# Shaping a nanobody against an MTH938/NDUFAF3 family protein

Our starting design is a nanobody that rests mainly on its CDR3 loop, which lies across a strand and a helix of the target, an MTH938/NDUFAF3 family protein from Fangia hongkongensis. Every structure and binding outcome we discuss comes from computation, with nothing measured.

Here is the target: MNLELEQPDSNIYIKHFENGKIAFPQHESSKNVIFDREKIIVPDWSVSKITCLNEENIKALIHPKYEIVLLGTGNSLIIPPKEILHAFAKIGKSLDFMNSNAACRTFNLLAHDEREVIAAIIV

And here is the starting nanobody: EVQLVESGGGLVQPGGSLRLSCAASGRTSSIHSMAWFRQAPGQEREFVAGITWLLGRTLYADSVRGRFTNSRDNSKNTLYLQMNSLRAEDTAVYYCAAGSEFGYFALLDRENYNYWGQGTLVTVSS

Predicted starting complex, target first:
Amino acid sequence: MNLELEQPDSNIYIKHFENGKIAFPQHESSKNVIFDREKIIVPDWSVSKITCLNEENIKALIHPKYEIVLLGTGNSLIIPPKEILHAFAKIGKSLDFMNSNAACRTFNLLAHDEREVIAAIIV
Amino acid sequence: EVQLVESGGGLVQPGGSLRLSCAASGRTSSIHSMAWFRQAPGQEREFVAGITWLLGRTLYADSVRGRFTNSRDNSKNTLYLQMNSLRAEDTAVYYCAAGSEFGYFALLDRENYNYWGQGTLVTVSS
């Protein structure tokens, strides 16, 4: 915790999420994406449907460094497969799923608070 | 349509306690989360405490952790906020909010809530 209360030093935050695009400070994309506070980790996440999530395509999300894992399920809330929820539970984590707009706003709030957050967003 | 009615606000001295209630009525089957937000004069509405109905998980803002307790009566669709060790900075209008998102950290964002009460005033002053 920085007692001087300076703005969090974050290379990645969402400037806006609209019109089928996600905008970062120096980058904009219409592709599904995984990112944390420092970098875009998977710039073209090959998951087209939440129901197709599996252990291979969530591999980046289960890394021990992340305290919080967000999933944006697209324009509406879609509940992930129970196998995926169980996979996170087995390693002591919760997958926080919500519609993609909500996930973007939540990511910014958590990143501003300097939390160790990763997000996977369906755009 | 869901309606939320807060009660329990009032004037209290520093160190005192209050208990807020929020009764939900109407089509409450669509509610998956409920939370308390507060707004002090000249400030933006800020998160206080929230709970997901499915998992019973409670999230607290750092400024109230250890002093406030959030709880829910499933049989009455009522959310409670027990506020202990109150301080002057707790003075605000407290709002109850309800939404359909499941995410634990989604509780933090006021834009995730579809329904809001009219608020109840809590004043902490000597």
């Amino acid at each position: 915790m920085n007692l001087e209360l300076e703005q969090p030093d974050s290379n990645i935050y969402i400037k806006h999420f609209e019109n089928g695009k996600i905008a970062f400070p120096q980058h904009e994309s219409s592709k599904n994406v995984i990112f944390d506070r420092e970098k875009i980790i998977v710039p073209d996440w090959s998951v087209s449907k939440i129901t197709c999530l599996n252990e291979e395509n969530i591999k980046a999300l289960i890394h021990p460094k992340y305290e919080i894992v967000l999933l944006g399920t697209g324009n509406s809330l879609i509940i992930p497969p129970k196998e995926i929820l169980h996979a996170f539970a087995k390693i002591g984590k919760s997958l926080d799923f919500m519609n993609s707009n909500a996930a973007c706003r939540t990511f910014n709030l958590l990143a501003h608070d300097e939390r160790e957050v990763i997000a996977a967003i369906i755009v | 349509e869901v309606q939320l009615v807060e009660s329990g606000g009032g004037l209290v001295q520093p160190g005192g306690s209050l208990r807020l209630s929020c009764a939900a009525s109407g089509r409450t089957s669509s509610i998956h989360s409920m939370a308390w937000f507060r707004q002090a004069p000249g400030q933006e509405r800020e998160f206080v405490a929230g709970i997901t109905w499915l998992l019973g998980r409670t999230l607290y803002a750092d400024s109230v952790r250890g002093r406030f307790t959030n709880s829910r009566d499933n049989s009455k669709n009522t959310l409670y906020l027990q506020m202990n060790s109150l301080r002057a900075e707790d003075t605000a209008v407290y709002y109850c909010a309800a939404g359909s998102e499941f995410g634990y950290f989604a509780l933090l964002d006021r834009e995730n809530y579809n329904y809001w009460g009219q608020g109840t005033l809590v004043t902490v002053s000597s």

We number sequentially along each chain, without an antibody scheme. The binder's Tyr104 and Phe105 make backbone hydrogen bonds to target Asp96 in the strand, while its Asp109 and Glu111 form salt bridges with target Arg105 in the helix. From CDR2, Arg57 reaches target Ser94. Each round alters the working design, our best so far, and is compared with it.

## Round 1

We put aspartate in place of binder Gly103, a CDR3 residue that just grazes target Asp96 and Phe97. The calculation strongly disfavors it, and we keep glycine. No reliable pose emerges, but a side chain here may crowd the strand, and this one would bring negative charge near target Asp96.

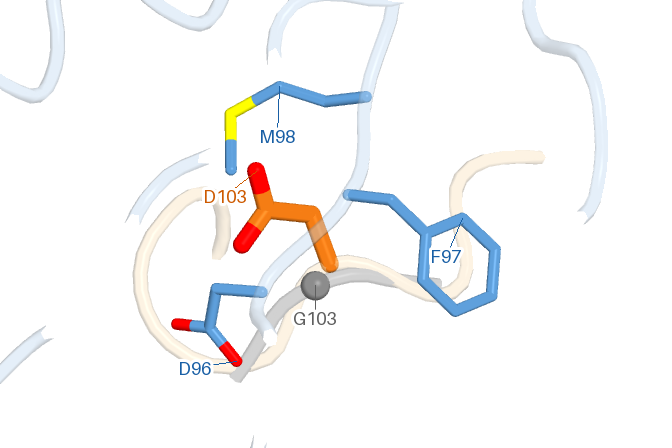
Aspartate in place of Gly103, overlaid on the earlier pose by target Asp96, Phe97 and Met98, with the old side chain gray, the new one orange and the target blue. Only one of the repeated predictions is pictured each time, with dashes for its possible hydrogen bonds; the text counts only contacts that most of the models share.

## Round 2

Next come valine in place of binder Phe102, which leans on target Leu77, and arginine in place of Tyr104, whose backbone bonds to target Asp96. The pair is superior by the score and enters the working design. Valine touches both Leu77 and Phe97 of the target, while arginine preserves the backbone bond. The smaller hydrophobe may fit better, though we cannot divide the credit.

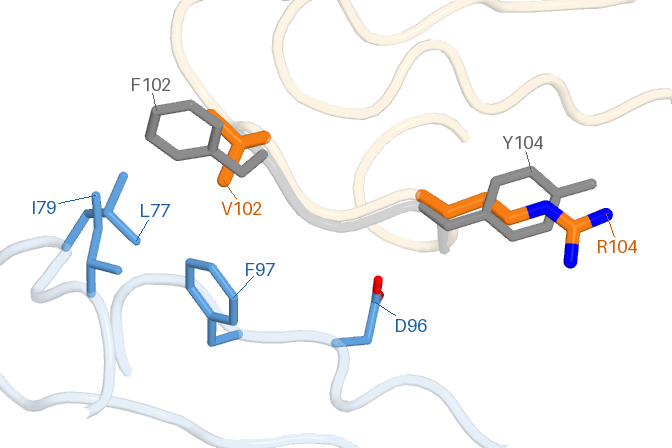
Valine at 102 and arginine at 104, with target Leu77, Ile79, Asp96 and Phe97.

## Round 3

Now consider valine in place of binder Asp109, which touches target Leu109 and forms a salt bridge with target Arg105. The modelled interaction gets stronger, so valine stays. It rests against the target's Arg105, Thr106 and Leu109, suggesting that nonpolar contact suits this helix face better than charge. Elsewhere, binder Arg57 gains a salt bridge to target Asp96.

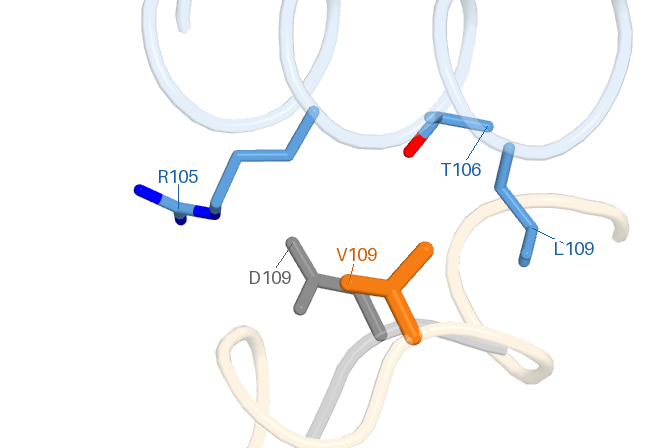
Valine in place of Asp109, with target Arg105, Thr106 and Leu109.

## Round 4

We try phenylalanine in place of binder Val102, which touches target Leu77 and Phe97, and leucine in place of Phe105, which meets target Ile68, Asp96 and Leu110. This variant is inferior by the score and is set aside. Position 102 loses target Phe97, position 105 loses target Leu110, and the binder's Arg57 salt bridge disappears. Any of these losses could contribute.

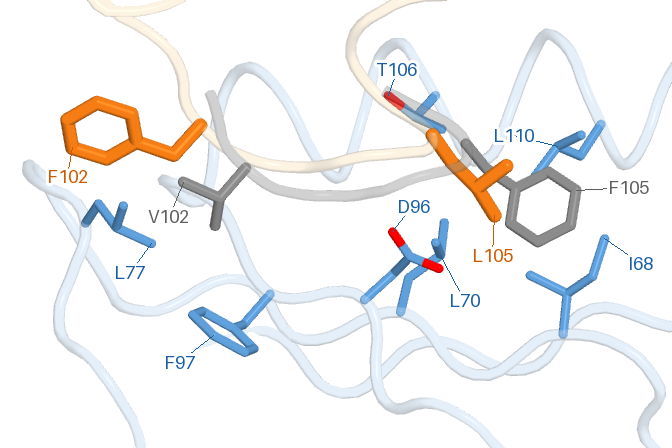
Phenylalanine at 102 and leucine at 105, near target Ile68, Leu77, Phe97 and Leu110.

## Round 5

What about asparagine in place of binder Glu111, now lying against target Arg105? The score is essentially level, and glutamate remains. Asparagine bonds to that arginine through the backbone, so a negative charge seems dispensable here.

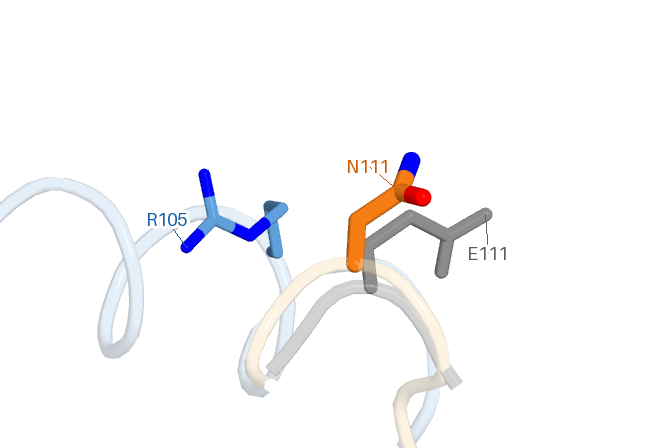
Asparagine in place of Glu111, beside target Arg105.

## Round 6

Here we put leucine in place of binder Glu101, which touches target Met98 and Ala102 and hydrogen-bonds to target Asn99. The calculation favors it, and we carry it forward. Leucine itself only brushes the target, but binder His32 gains contact with target Leu77, and binder Leu54 with target Phe97. The benefit may come from letting neighboring loops settle onto this hydrophobic patch.

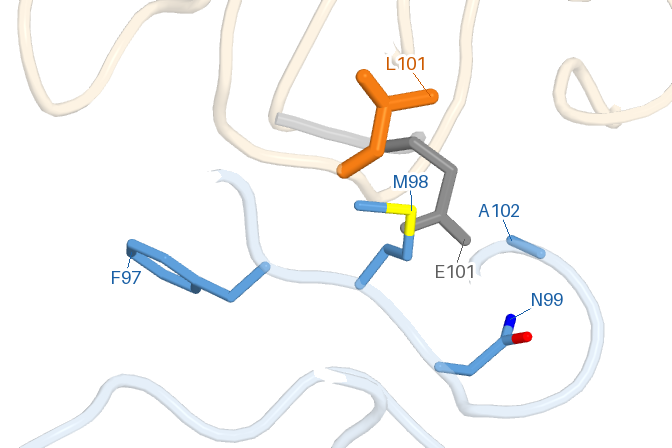
Leucine in place of Glu101, with target Phe97, Met98, Asn99 and Ala102.

## Round 7

This round combines threonine in place of binder Arg57, methionine in place of Val102 and threonine in place of Asn112. The old residues contact target Ser94, Phe97 and the helix, respectively, with asparagine hydrogen-bonding to target Arg105 and Thr106. The modelled interaction gets much weaker, and we keep none of them. With no trustworthy pose, we cannot single out a cause.

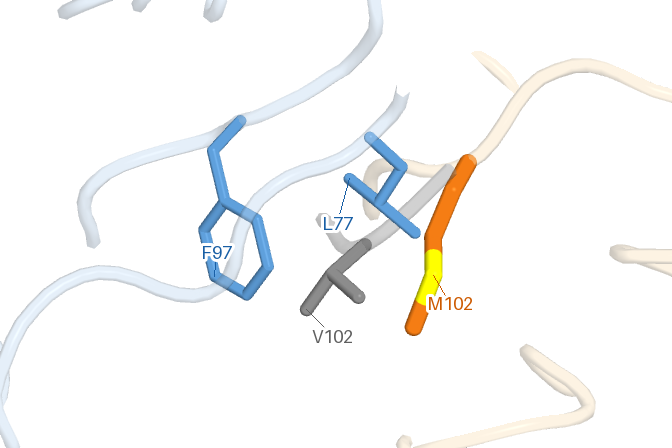
Methionine in place of Val102, with target Leu77 and Phe97.

## Round 8

Take tryptophan in place of binder Val102, which rests on target Phe97 and shares a backbone-to-backbone hydrogen bond with it. By the score this is far inferior, so valine stays. Tryptophan keeps both contacts, but the binder's Leu54 loses target Phe97 and its Arg57 loses target Ser94. The bulky ring may push CDR2 away.

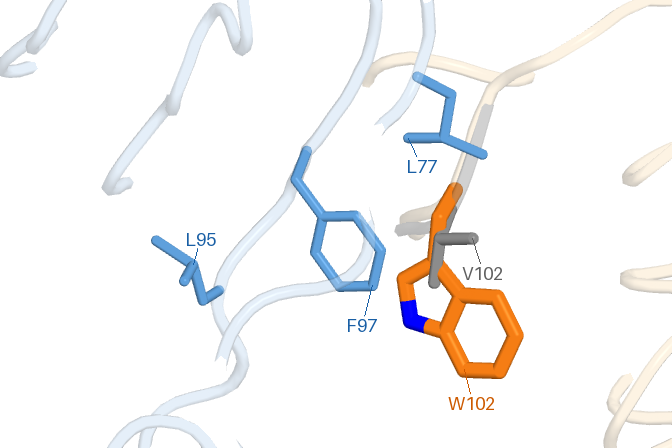
Tryptophan in place of Val102, with target Leu77, Leu95 and Phe97.

## Round 9

Now we put phenylalanine alone in place of binder Val102, against that same target Phe97. It is heavily disfavored by the calculation, and we drop it. The ring reaches target Leu77, Ile79 and Phe97, yet binder Leu54 loses target Ile79 and binder Arg57 loses target Ser94. Its extra contacts seem to come at CDR2's expense.

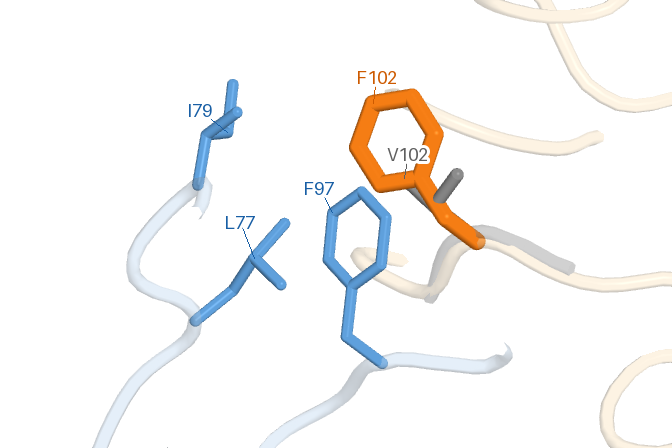
Phenylalanine in place of Val102, with target Leu77, Ile79 and Phe97.

## Round 10

We try isoleucine in place of binder Leu101, which lightly touches target Leu77, Phe97 and Met98. The modelled interaction hardly changes, and we retain leucine. Isoleucine settles against target Met98, so either of these similar hydrophobes appears acceptable.

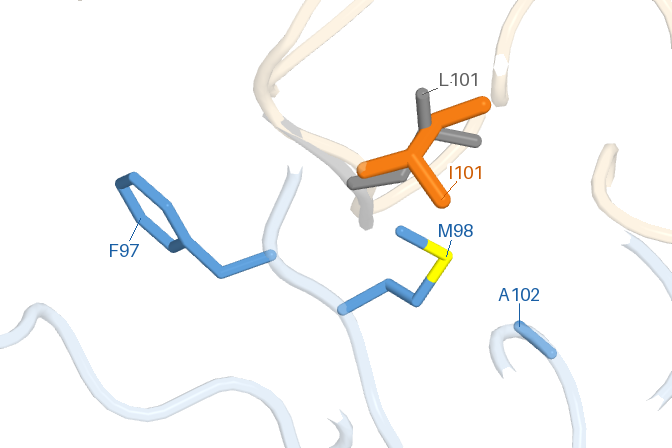
Isoleucine in place of Leu101, with target Phe97, Met98 and Ala102.

## Round 11

Next are lysine in place of binder Arg57, aspartate in place of Ser100 and glycine in place of Glu111. The old residues touch target Ser94, Leu77 and Arg105, respectively. The combination is superior by the score and becomes the working design. Lysine only skims target Ser94, aspartate still meets target Leu77, and glycine keeps a backbone bond to target Arg105. These contacts do not explain the gain.

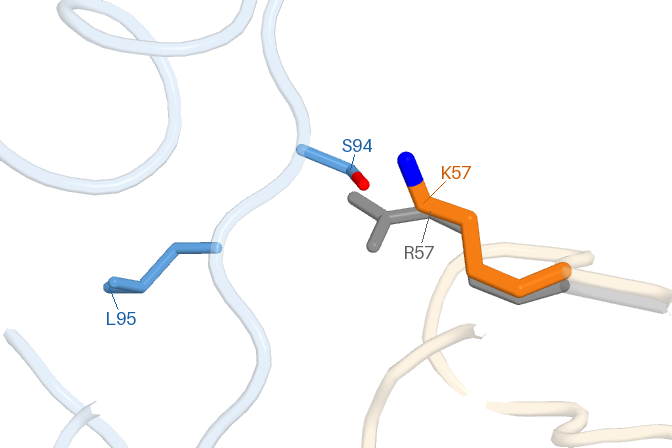
Lysine in place of Arg57, with target Ser94 and Leu95.

## Round 12

Consider isoleucine in place of binder Gly103, in faint contact with target Leu95 and Asp96. The modelled interaction becomes far weaker, and glycine stays. As with aspartate, no dependable pose appears. Since charged and nonpolar replacements both fare badly, the loop probably needs glycine's small size or backbone freedom.

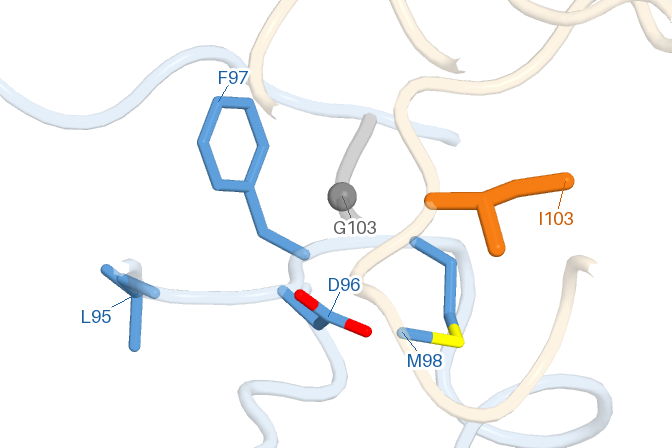
Isoleucine in place of Gly103, overlaid on the earlier pose by target Leu95, Asp96, Phe97 and Met98.

## Round 13

We put threonine in place of binder Val102, the backbone partner of target Phe97. The calculation disfavors this by a wide margin, so we keep valine. Threonine touches target Leu77 and Phe97 and bonds to the latter's backbone, but binder Arg104 and Ala106 lose their backbone bonds to target Asp96. Threonine is about valine's size, so its hydroxyl may be what upsets the alignment with the strand.

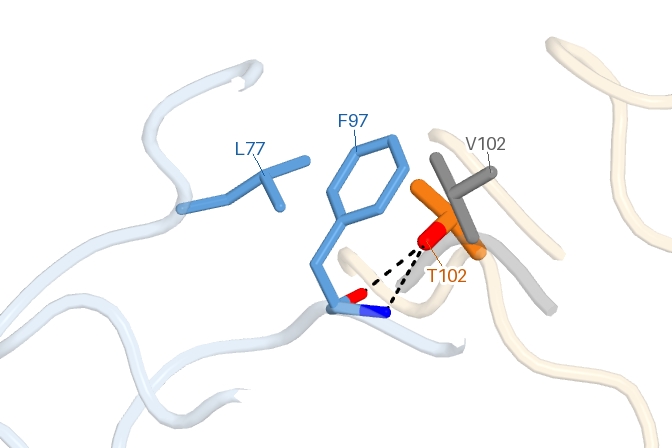
Threonine in place of Val102, with target Leu77 and Phe97.

## Round 14

Now comes isoleucine in place of binder Phe105, which contacts target Ile68 and Leu110 and makes a backbone bond to target Asp96. The calculation has no real preference, and phenylalanine remains. Isoleucine preserves all of these contacts, although binder Leu54 loses target Phe97. An aromatic ring seems optional here.

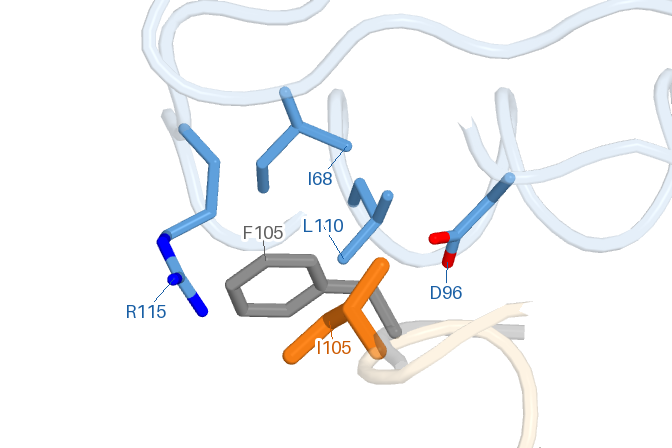
Isoleucine in place of Phe105, with target Ile68, Asp96, Leu110 and Arg115.

## Round 15

We combine leucine in place of binder Asp100, tryptophan in place of Leu101 and isoleucine in place of Phe105. Aspartate rests on target Leu77, the old leucine skims the patch around target Phe97, and phenylalanine meets target Ile68 and Leu110. The result is greatly inferior by the score, and we discard it. The new leucine scarcely reaches target Leu77, tryptophan lies on target Met98, and isoleucine keeps its position's contacts. Since isoleucine alone was neutral, suspicion falls on positions 100 and 101.

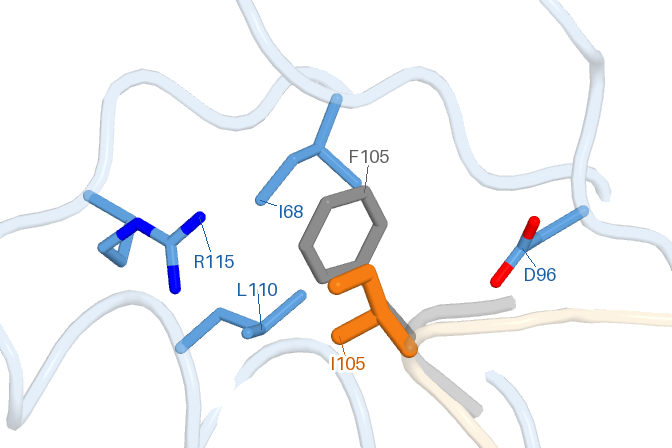
Isoleucine in place of Phe105 in the combined variant, with target Ile68, Asp96, Leu110 and Arg115.

## What this target wants

The best design overall comes from round 11. It is far superior to the start by the score, and its interface is predicted with confidence.

Here is its sequence: EVQLVESGGGLVQPGGSLRLSCAASGRTSSIHSMAWFRQAPGQEREFVAGITWLLGKTLYADSVRGRFTNSRDNSKNTLYLQMNSLRAEDTAVYYCAAGDLVGRFALLVRGNYNYWGQGTLVTVSS

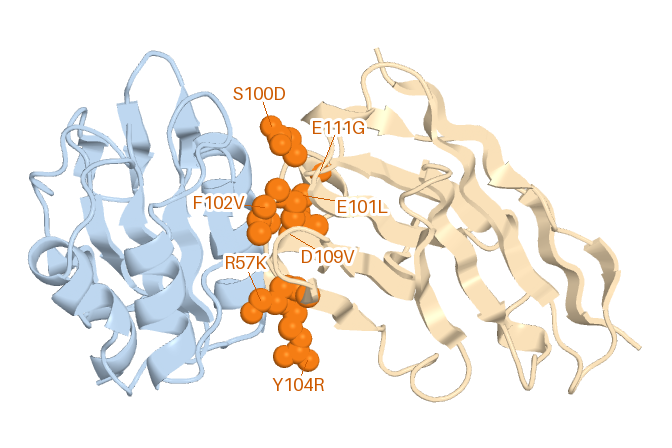
The final complex, with the target pale blue, the binder pale orange and side chains that differ from the start as orange spheres.

The predictions favor a CDR3 that holds the target strand through its backbone, with binder Val102 bonding to target Phe97 and binder positions 104 to 106 to target Asp96. They prefer small, nonpolar valine at binder position 102 and glycine at 103. Leucine or isoleucine suits 101, and phenylalanine or isoleucine suits 105, against target Ile68 and Leu110. Nearby, the binder's His32, Leu54 and Leu55 cover the patch formed by target Leu77, Ile79 and Phe97.

Along the helix, the predictions favor valine over aspartate at binder position 109, with binder Leu108 adding nonpolar contact. Hydrogen bonds from the binder's Gly111 backbone and Asn112 hold target Arg105 without the original salt bridges. What the predictions advise against is an aromatic ring or a hydroxyl at binder position 102, and replacing the glycine at 103.